# Substitutions in a minibinder against bacterial V-type ATP synthase subunit D

The target was bacterial V-type ATP synthase subunit D.

Target sequence: MALKFQYNKTELQKIEKQLKQRYKALPTLKNKESALRAEVKKYKDGLKKLKEDLRLELEKINPMLPLFTEYKDLISVKGLKVHAQKIAGVKIPTLDEVEFDLKDFSIFNNPSWFLDGAELVKHISKLKIILKIEQKKIEILEYARKKTTQKVNLYEKVQIPAFEEAIIKIKRFLADEENLDRASQKIVKKRKAAVL

Starting binder sequence: SLGEKIAAVKEGYQEAVDFVLNLMMSLLQEVEYTKEKVAENEAKGNTFIASLFKVLLEAIQALIEQLREEFGEEGEVLVRN

Modelled complex:
């Protein structure tokens, strides 16, 4: 990346300040990247276990499905509560509560085992909701990790080298200018002394 | 200095928008997928499985509403379009 810059002391100081800021910020960015990688791994491992738990629960109900052919929609969601939690500086959704309602039904008009079916629906549905939220946590954390990795690479591989090159060029120019000024002043002093 | 603080605020705002956009878009796609699964299982007579997807659909819709409320204007703009 080629920077455009002026060859003067003010520009040198500006670029040196920007370089120093990048060097100071870089360890914090690398620590955030590492923390996000660890959190993503942790949540992915947890999701894997949760998927297995759901798979096992679904296998338990599969042979029972013929018993539920007349099952009606007895369960609805009354409410769902979520709050934002910060993990490594990133907001993720955290499930607090799922409230269910049992719809009106008559025990005289429906088999009593429909209540057993309703409990299975609540249990499996809660697992699916938890799994979905855990999937979203991972997506958010991985996106944040990717953006942090991009910023680390931008600092290390693009901006810092460009600032360092610019500083070398400006310092060389200012040093050359100063040497010419000193040589010129030395010639003027010699001429004044010779005149005396 | 002030320029660095302004850039940090813009970056923070962009991260919040990206969070809401990614989550809301994913949930809206899940609503459509879940509706398809309800219709598919109802057509096959799989009433118990259809009920599972109906409850999940209600939960996803409640989550969308909760996120709209929690994250204000960013969520409302995304949902409106």
């Amino acid at each position: 990346m080629a920077l455009k810059f002026q060859y003067n002391k003010t520009e040198l100081q500006k670029i040196e300040k920007q370089l120093k800021q990048r060097y100071k910020a870089l360890p914090t960015l690398k620590n955030k990247e590492s923390a996000l990688r660890a959190e993503v791994k942790k949540y992915k491992d947890g999701l894997k276990k949760l998927k297995e738990d759901l798979r096992l629960e679904l296998e338990k109900i599969n042979p029972m499905l013929p018993l539920f052919t007349e099952y009606k929609d007895l369960i609805s969601v009354k409410g769902l509560k979520v709050h934002a939690q910060k993990i490594a500086g990133v907001k993720i959704p955290t499930l607090d509560e799922v409230e269910f309602d049992l719809k009106d039904f008559s025990i005289f008009n429906n088999p009593s085992w429909f209540l057993d079916g309703a409990e299975l629906v609540k249990h499996i549905s809660k697992l699916k909701i938890i799994l979905k939220i855990e999937q979203k946590k991972i997506e958010i954390l991985e996106y944040a990790r990717k953006k942090t990795t991009q910023k680390v690479n931008l600092y290390e591989k693009v901006q810092i080298p460009a600032f360092e090159e610019a500083i070398i060029k400006i310092k060389r120019f200012l040093a050359d200018e100063e040497n010419l000024d000193r040589a010129s002043q030395k010639i003027v002093k010699k001429r004044k002394a010779a005149v005396l | 200095s002030l320029g660095e603080k302004i850039a940090a605020v813009k970056e923070g705002y962009q991260e919040a928008v990206d969070f809401v956009l990614n989550l809301m878009m994913s949930l809206l796609q899940e609503v459509e997928y879940t509706k398809e699964k309800v219709a598919e299982n109802e057509a096959k007579g799989n009433t118990f499985i259809a009920s599972l997807f109906k409850v999940l659909l209600e939960a996803i819709q409640a989550l969308i509403e909760q996120l709209r409320e929690e994250f204000g204007e960013e969520g409302e703009v995304l949902v409106r379009n």

All structures, and all gains, losses and unchanged outcomes described here, were computed rather than measured.

## Helix 3 and the loop after helix 1

The first candidate carried V55Y in binder helix 3, where the valine had rested against target I75, F100 and S125. It was predicted to bind far less well than the starting design. No reliable binding arrangement emerged, possibly because tyrosine was too large for a mostly nonpolar site that accommodated valine.

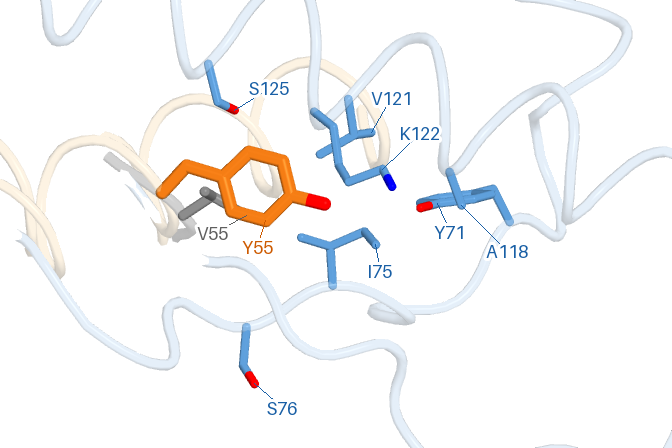
V55Y laid onto the earlier pose near target I75, V121 and S125, with the old side chain gray, the new one orange and target residues blue. In every panel, a dashed line is a polar contact in that particular model; the discussion ignores those that don't recur across predictions.

N22T altered a binder loop residue that only grazed target Y143. According to the model, binding was essentially unaffected, and the starting design was kept. Threonine made the same marginal contact, suggesting that neither side chain contributed much.

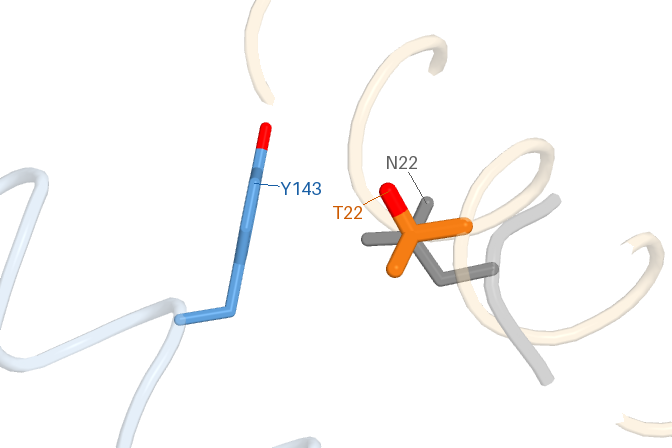
N22T beside target Y143.

N22M/V55Y combined a methionine at that loop position, near target Y143, with replacement of the valine that met target I75, F100 and S125. With both in place, predicted binding fell far below that of the starting design. The binder could not be placed with confidence. V55Y alone had done the same, so the effect of methionine remained unknown.

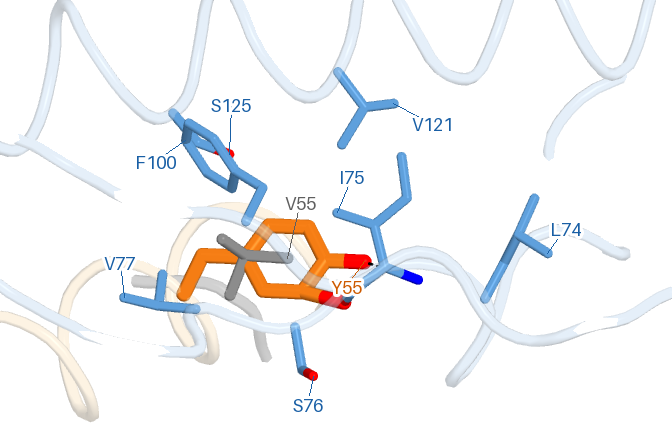
V55Y among target I75, V77, F100, V121 and S125.

F48M/S51K changed two helix 3 residues. Binder F48 had nestled among target I61, L65, F68, Y71, G117, L120 and V121, while binder S51 touched target Y71 and hydrogen-bonded to D73. The pair was a large predicted regression from the starting design, with no dependable pose. Methionine may have filled the hydrophobic site less well than a rigid ring, or lysine may have crowded the serine's position, but neither was tested alone.

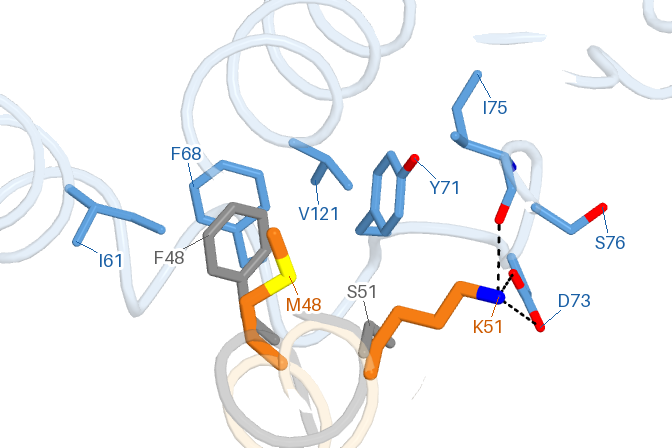
F48M/S51K with target I61, F68, Y71, D73 and V121.

## Helix 1 and the charged residues of helices 2 and 3

F19Y/E58P replaced a helix 1 phenylalanine lying against target K91 and I140, and a helix 3 glutamate that touched target S76 and V77 and hydrogen-bonded to the V77 backbone. The modelled interface was worse than the starting one. Binder Y19 merely brushed target I140 and Y143, and P58 held no stable contact. Binder L63 exchanged target V82 for I133, and binder L67 reached target P93. Proline cannot reproduce the glutamate's hydrogen bond and tends to distort helices, although the looser contact at position 19 may also have contributed.

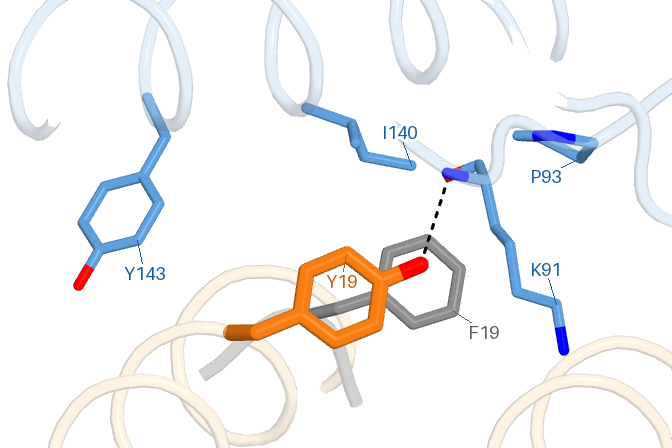
F19Y near target K91, P93, I140 and Y143.

E30D/K54R preserved the charges in two salt bridges, one from binder E30 in helix 2 to target K132, the other from binder K54 in helix 3 to target D73. Its computed effect was strongly favorable, and it became the best design so far. Binder D30 paired with both target K132 and K136, while R54 kept the bridge to target D73. The shorter acid may have sat better between the lysines, or arginine's broad charged group may have engaged the aspartate better. This candidate did not separate the two.

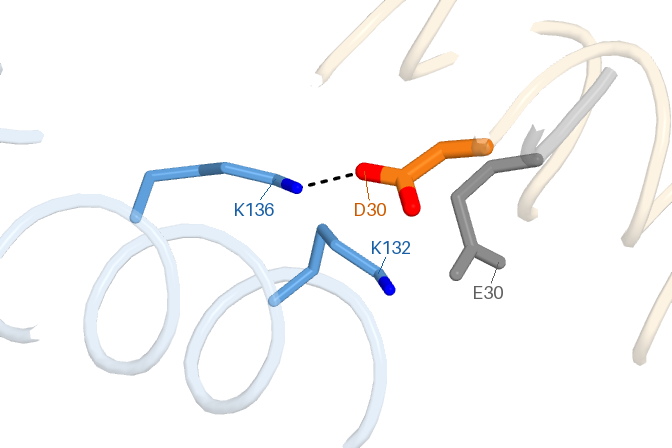
E30D with target K132 and K136.

On that background, E11K reversed the charge of a helix 1 residue that had formed a salt bridge with target K151. This binder was predicted to outperform the best design so far, and K11 was carried forward. The lysine had no persistent target contact, but the pose shifted. Binder E15 paired with target K147, the binder A16 backbone hydrogen-bonded to target Y143, and binder F19 met target E139. Links from binder S26, D30 and T47 to target E139, K136 and T69, respectively, were lost. The benefit therefore seemed indirect, perhaps arising from the repositioning of helix 1.

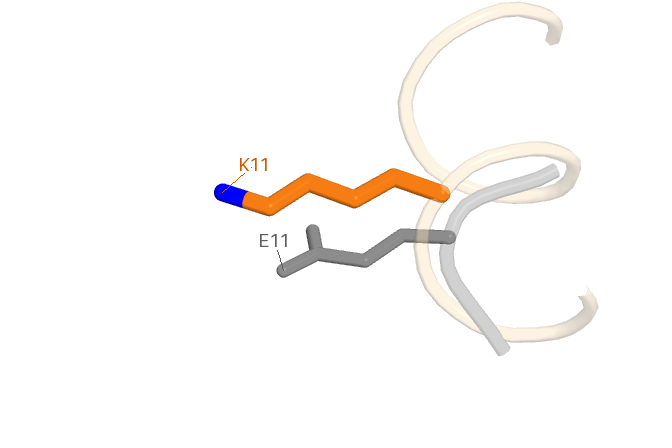
E11K with the old binder laid onto the new pose and no target residue close enough to draw.

F19L removed the binder ring that now lay against target E139, I140 and Y143. In the model it decreased binding, so F19 stayed. Leucine touched target Y143 and A144, but the recently gained bonds from binder E15 and A16 disappeared, and binder K11 approached the like-charged target K151. New contacts from binder N22 and S26 apparently did not compensate. Phenylalanine's shape may have held helix 1 in a better position.

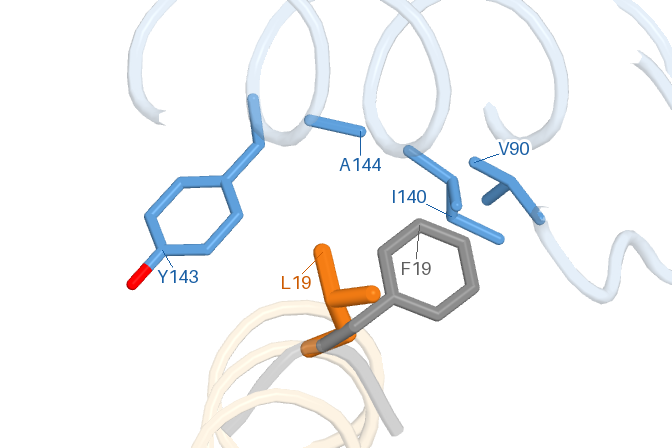
F19L near target I140, Y143 and A144, with the old binder laid onto the new pose.

## Positions in helices 1, 2 and 4 and the first loop

E74D shortened an acid in binder helix 4 that had no steady partner on the target. Predicted binding roughly matched that of the best design so far, and the substitution was not kept. Aspartate also found no partner, which probably explained the result.

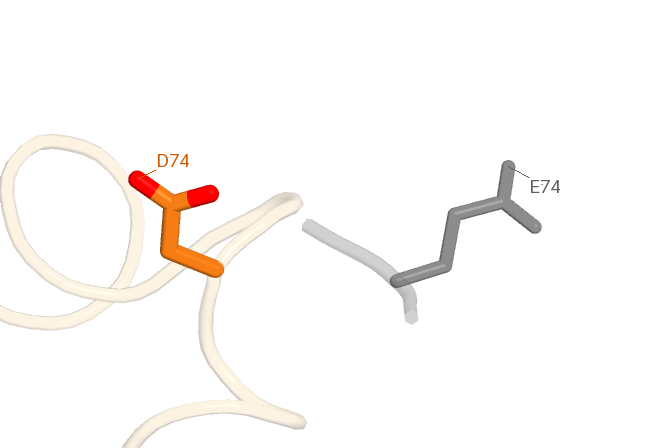
E74D with the old binder laid onto the new pose and no target residue within drawing range.

V9L/E74D coupled that substitution with a larger hydrophobic residue in binder helix 1, where V9 likewise made no lasting target contact. The prediction showed no appreciable change, and neither was retained. L9 and D74 both remained uninvolved, so the extra bulk presumably had nothing to cover.

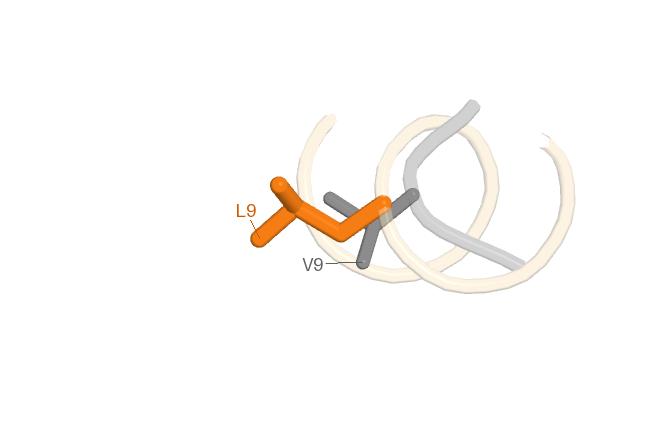
V9L, with no target residue near enough to draw.

E42R reversed a charge in binder helix 2, at a glutamate without stable target contacts. The modelled interface was about equal to that of the best design so far, which stayed unchanged. R42 did form a salt bridge with target D73. That acid already had binder R54 as a partner, so another arginine may have added little.

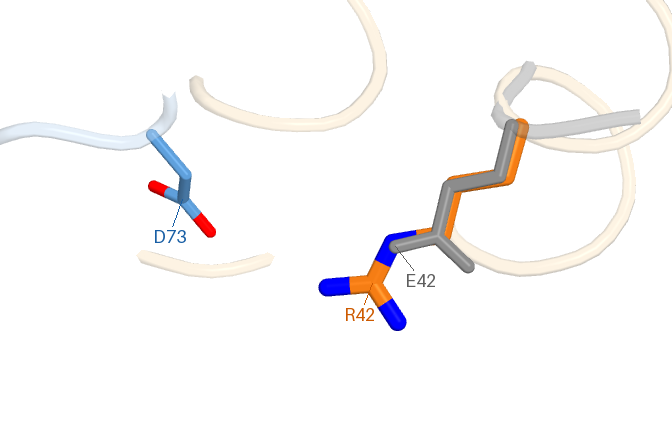
E42R beside target D73.

V9L/E42R brought together substitutions at two binder positions whose original residues did not engage the target. The computed effect was essentially null, and the pair was set aside. R42 again reached target D73 and L9 again lacked a target partner, giving no sign of cooperation.

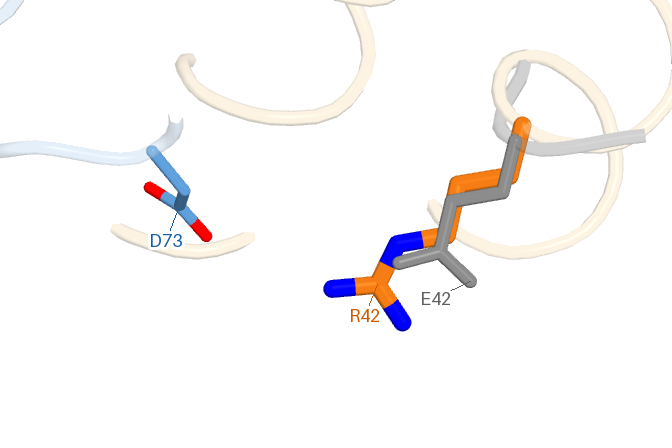
E42R and target D73 in the V9L/E42R candidate.

V9L/M24D paired the same leucine with an acid in the loop after binder helix 1. Neither V9 nor M24 had touched the target consistently. This candidate was predicted to bind better than the best design so far, and replaced it. The pose shifted, bringing binder L9 against target L65 and T69 and binder I6 against target P66. Binder Y13 contacted target L58 and hydrogen-bonded to its backbone, while helix 1 gave up its earlier links to target E139, Y143 and K147.

D24 itself made no steady contact. Because V9L had been neutral in two other combinations, M24D plausibly changed the loop's preferred shape and let helix 1 reach a more hydrophobic surface. M24D was never tested alone, so both substitutions may have been needed.

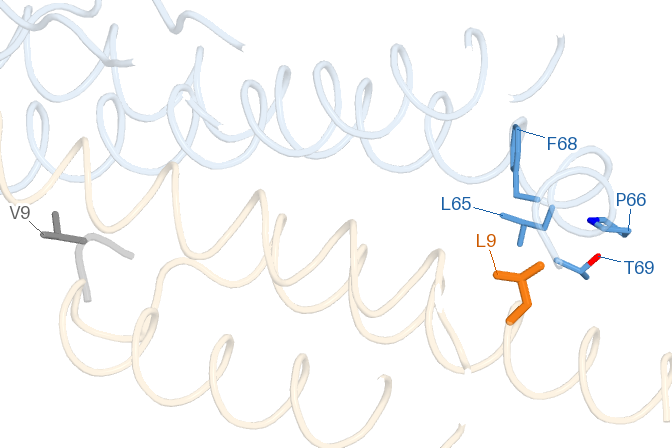
V9L near target L65, P66, F68 and T69, with the old binder laid onto the new pose.

## The target's strands and lysine-rich helix

A59V enlarged a binder helix 3 alanine that touched target I129. According to the model, binding stayed about the same, and alanine was kept. Valine reached target V77, F100 and S125 as well as I129. Binder R54 gained packing against target D73, while binder E58 lost it against target S76. The site apparently tolerated a slightly larger residue without rewarding it.

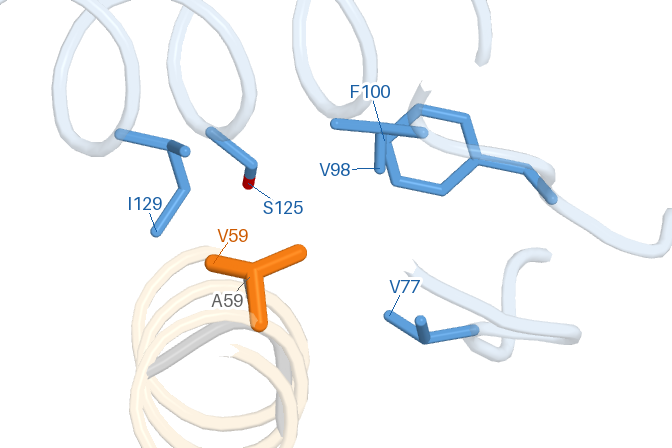
A59V among target V77, F100, S125 and I129.

F71D/L78E replaced two hydrophobic binder residues with acids. F71, in helix 3, had lain against target A84, K91, I92 and P93. L78, in helix 4, had touched target K136 and I140, with a backbone hydrogen bond to K136. With both acids in place, predicted binding roughly matched the best design so far, and they were not adopted. Neither acid held a target contact. Binder L27 also lost target K136, while the binder V20 backbone gained a hydrogen bond to target K128. The contacts did not readily explain why so much lost packing was tolerated.

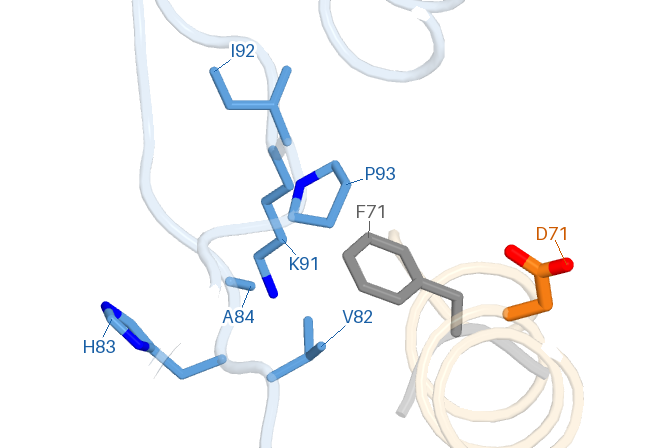
F71D near target A84, K91, I92 and P93.

D30E restored the original glutamate in binder helix 2, where aspartate now bridged only to target K132. The prediction showed little change, and D30 remained. Glutamate paired with target K128 and K132, while binder V20 traded contact with target L127 for a backbone hydrogen bond to target K128. Either acid thus seemed adequate. This hinted that K54R drove the earlier gain, although the pose had since changed.

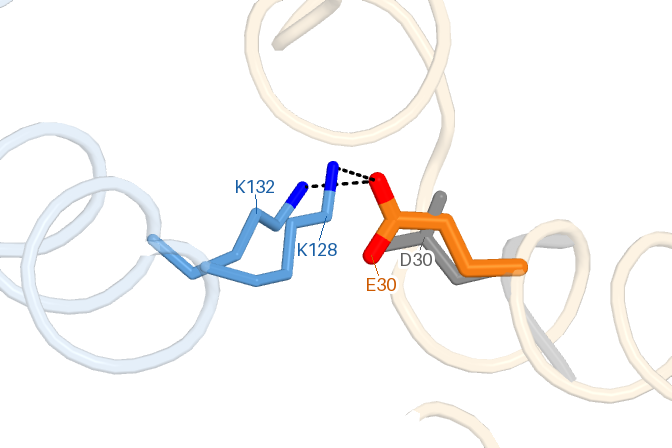
D30E with target K128 and K132.

## The whole interface

The best design overall carried V9L/E11K/M24D/E30D/K54R. It had a confidently modelled interface and was predicted to bind far better than the starting design.

Final binder sequence: SLGEKIAALKKGYQEAVDFVLNLDMSLLQDVEYTKEKVAENEAKGNTFIASLFRVLLEAIQALIEQLREEFGEEGEVLVRN

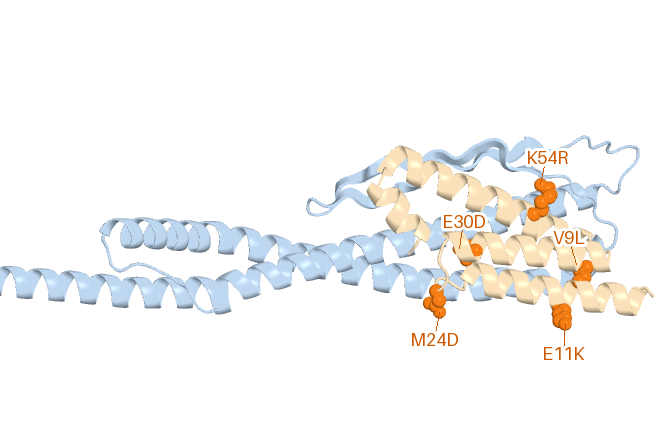
The final complex, with the target pale blue, the binder pale orange and side chains that differ from the start as orange spheres.

The predictions favored a hydrophobic face on binder helix 3, with aromatic F48 against target F68, Y71 and L120, L52 against target V121 and I124, and compact V55 against target I75 and F100. Polar residues flanked this face: binder S51 and R54 engaged target D73, and binder E58 bonded to the target V77 backbone. Either acid at binder position 30 suited target K132. They also favored a pose with binder I6, L9 and Y13 on the target surface from L58 to T69, reached in a design whose K11 and D24 made no steady contacts themselves.

The predictions argued against tyrosine at binder position 55, against the pairs F48M/S51K and F19Y/E58P, and, in the pose where it was tested, against leucine at position 19. Additional salt bridges or packing, as with E42R and A59V, were not in themselves enough to improve predicted binding.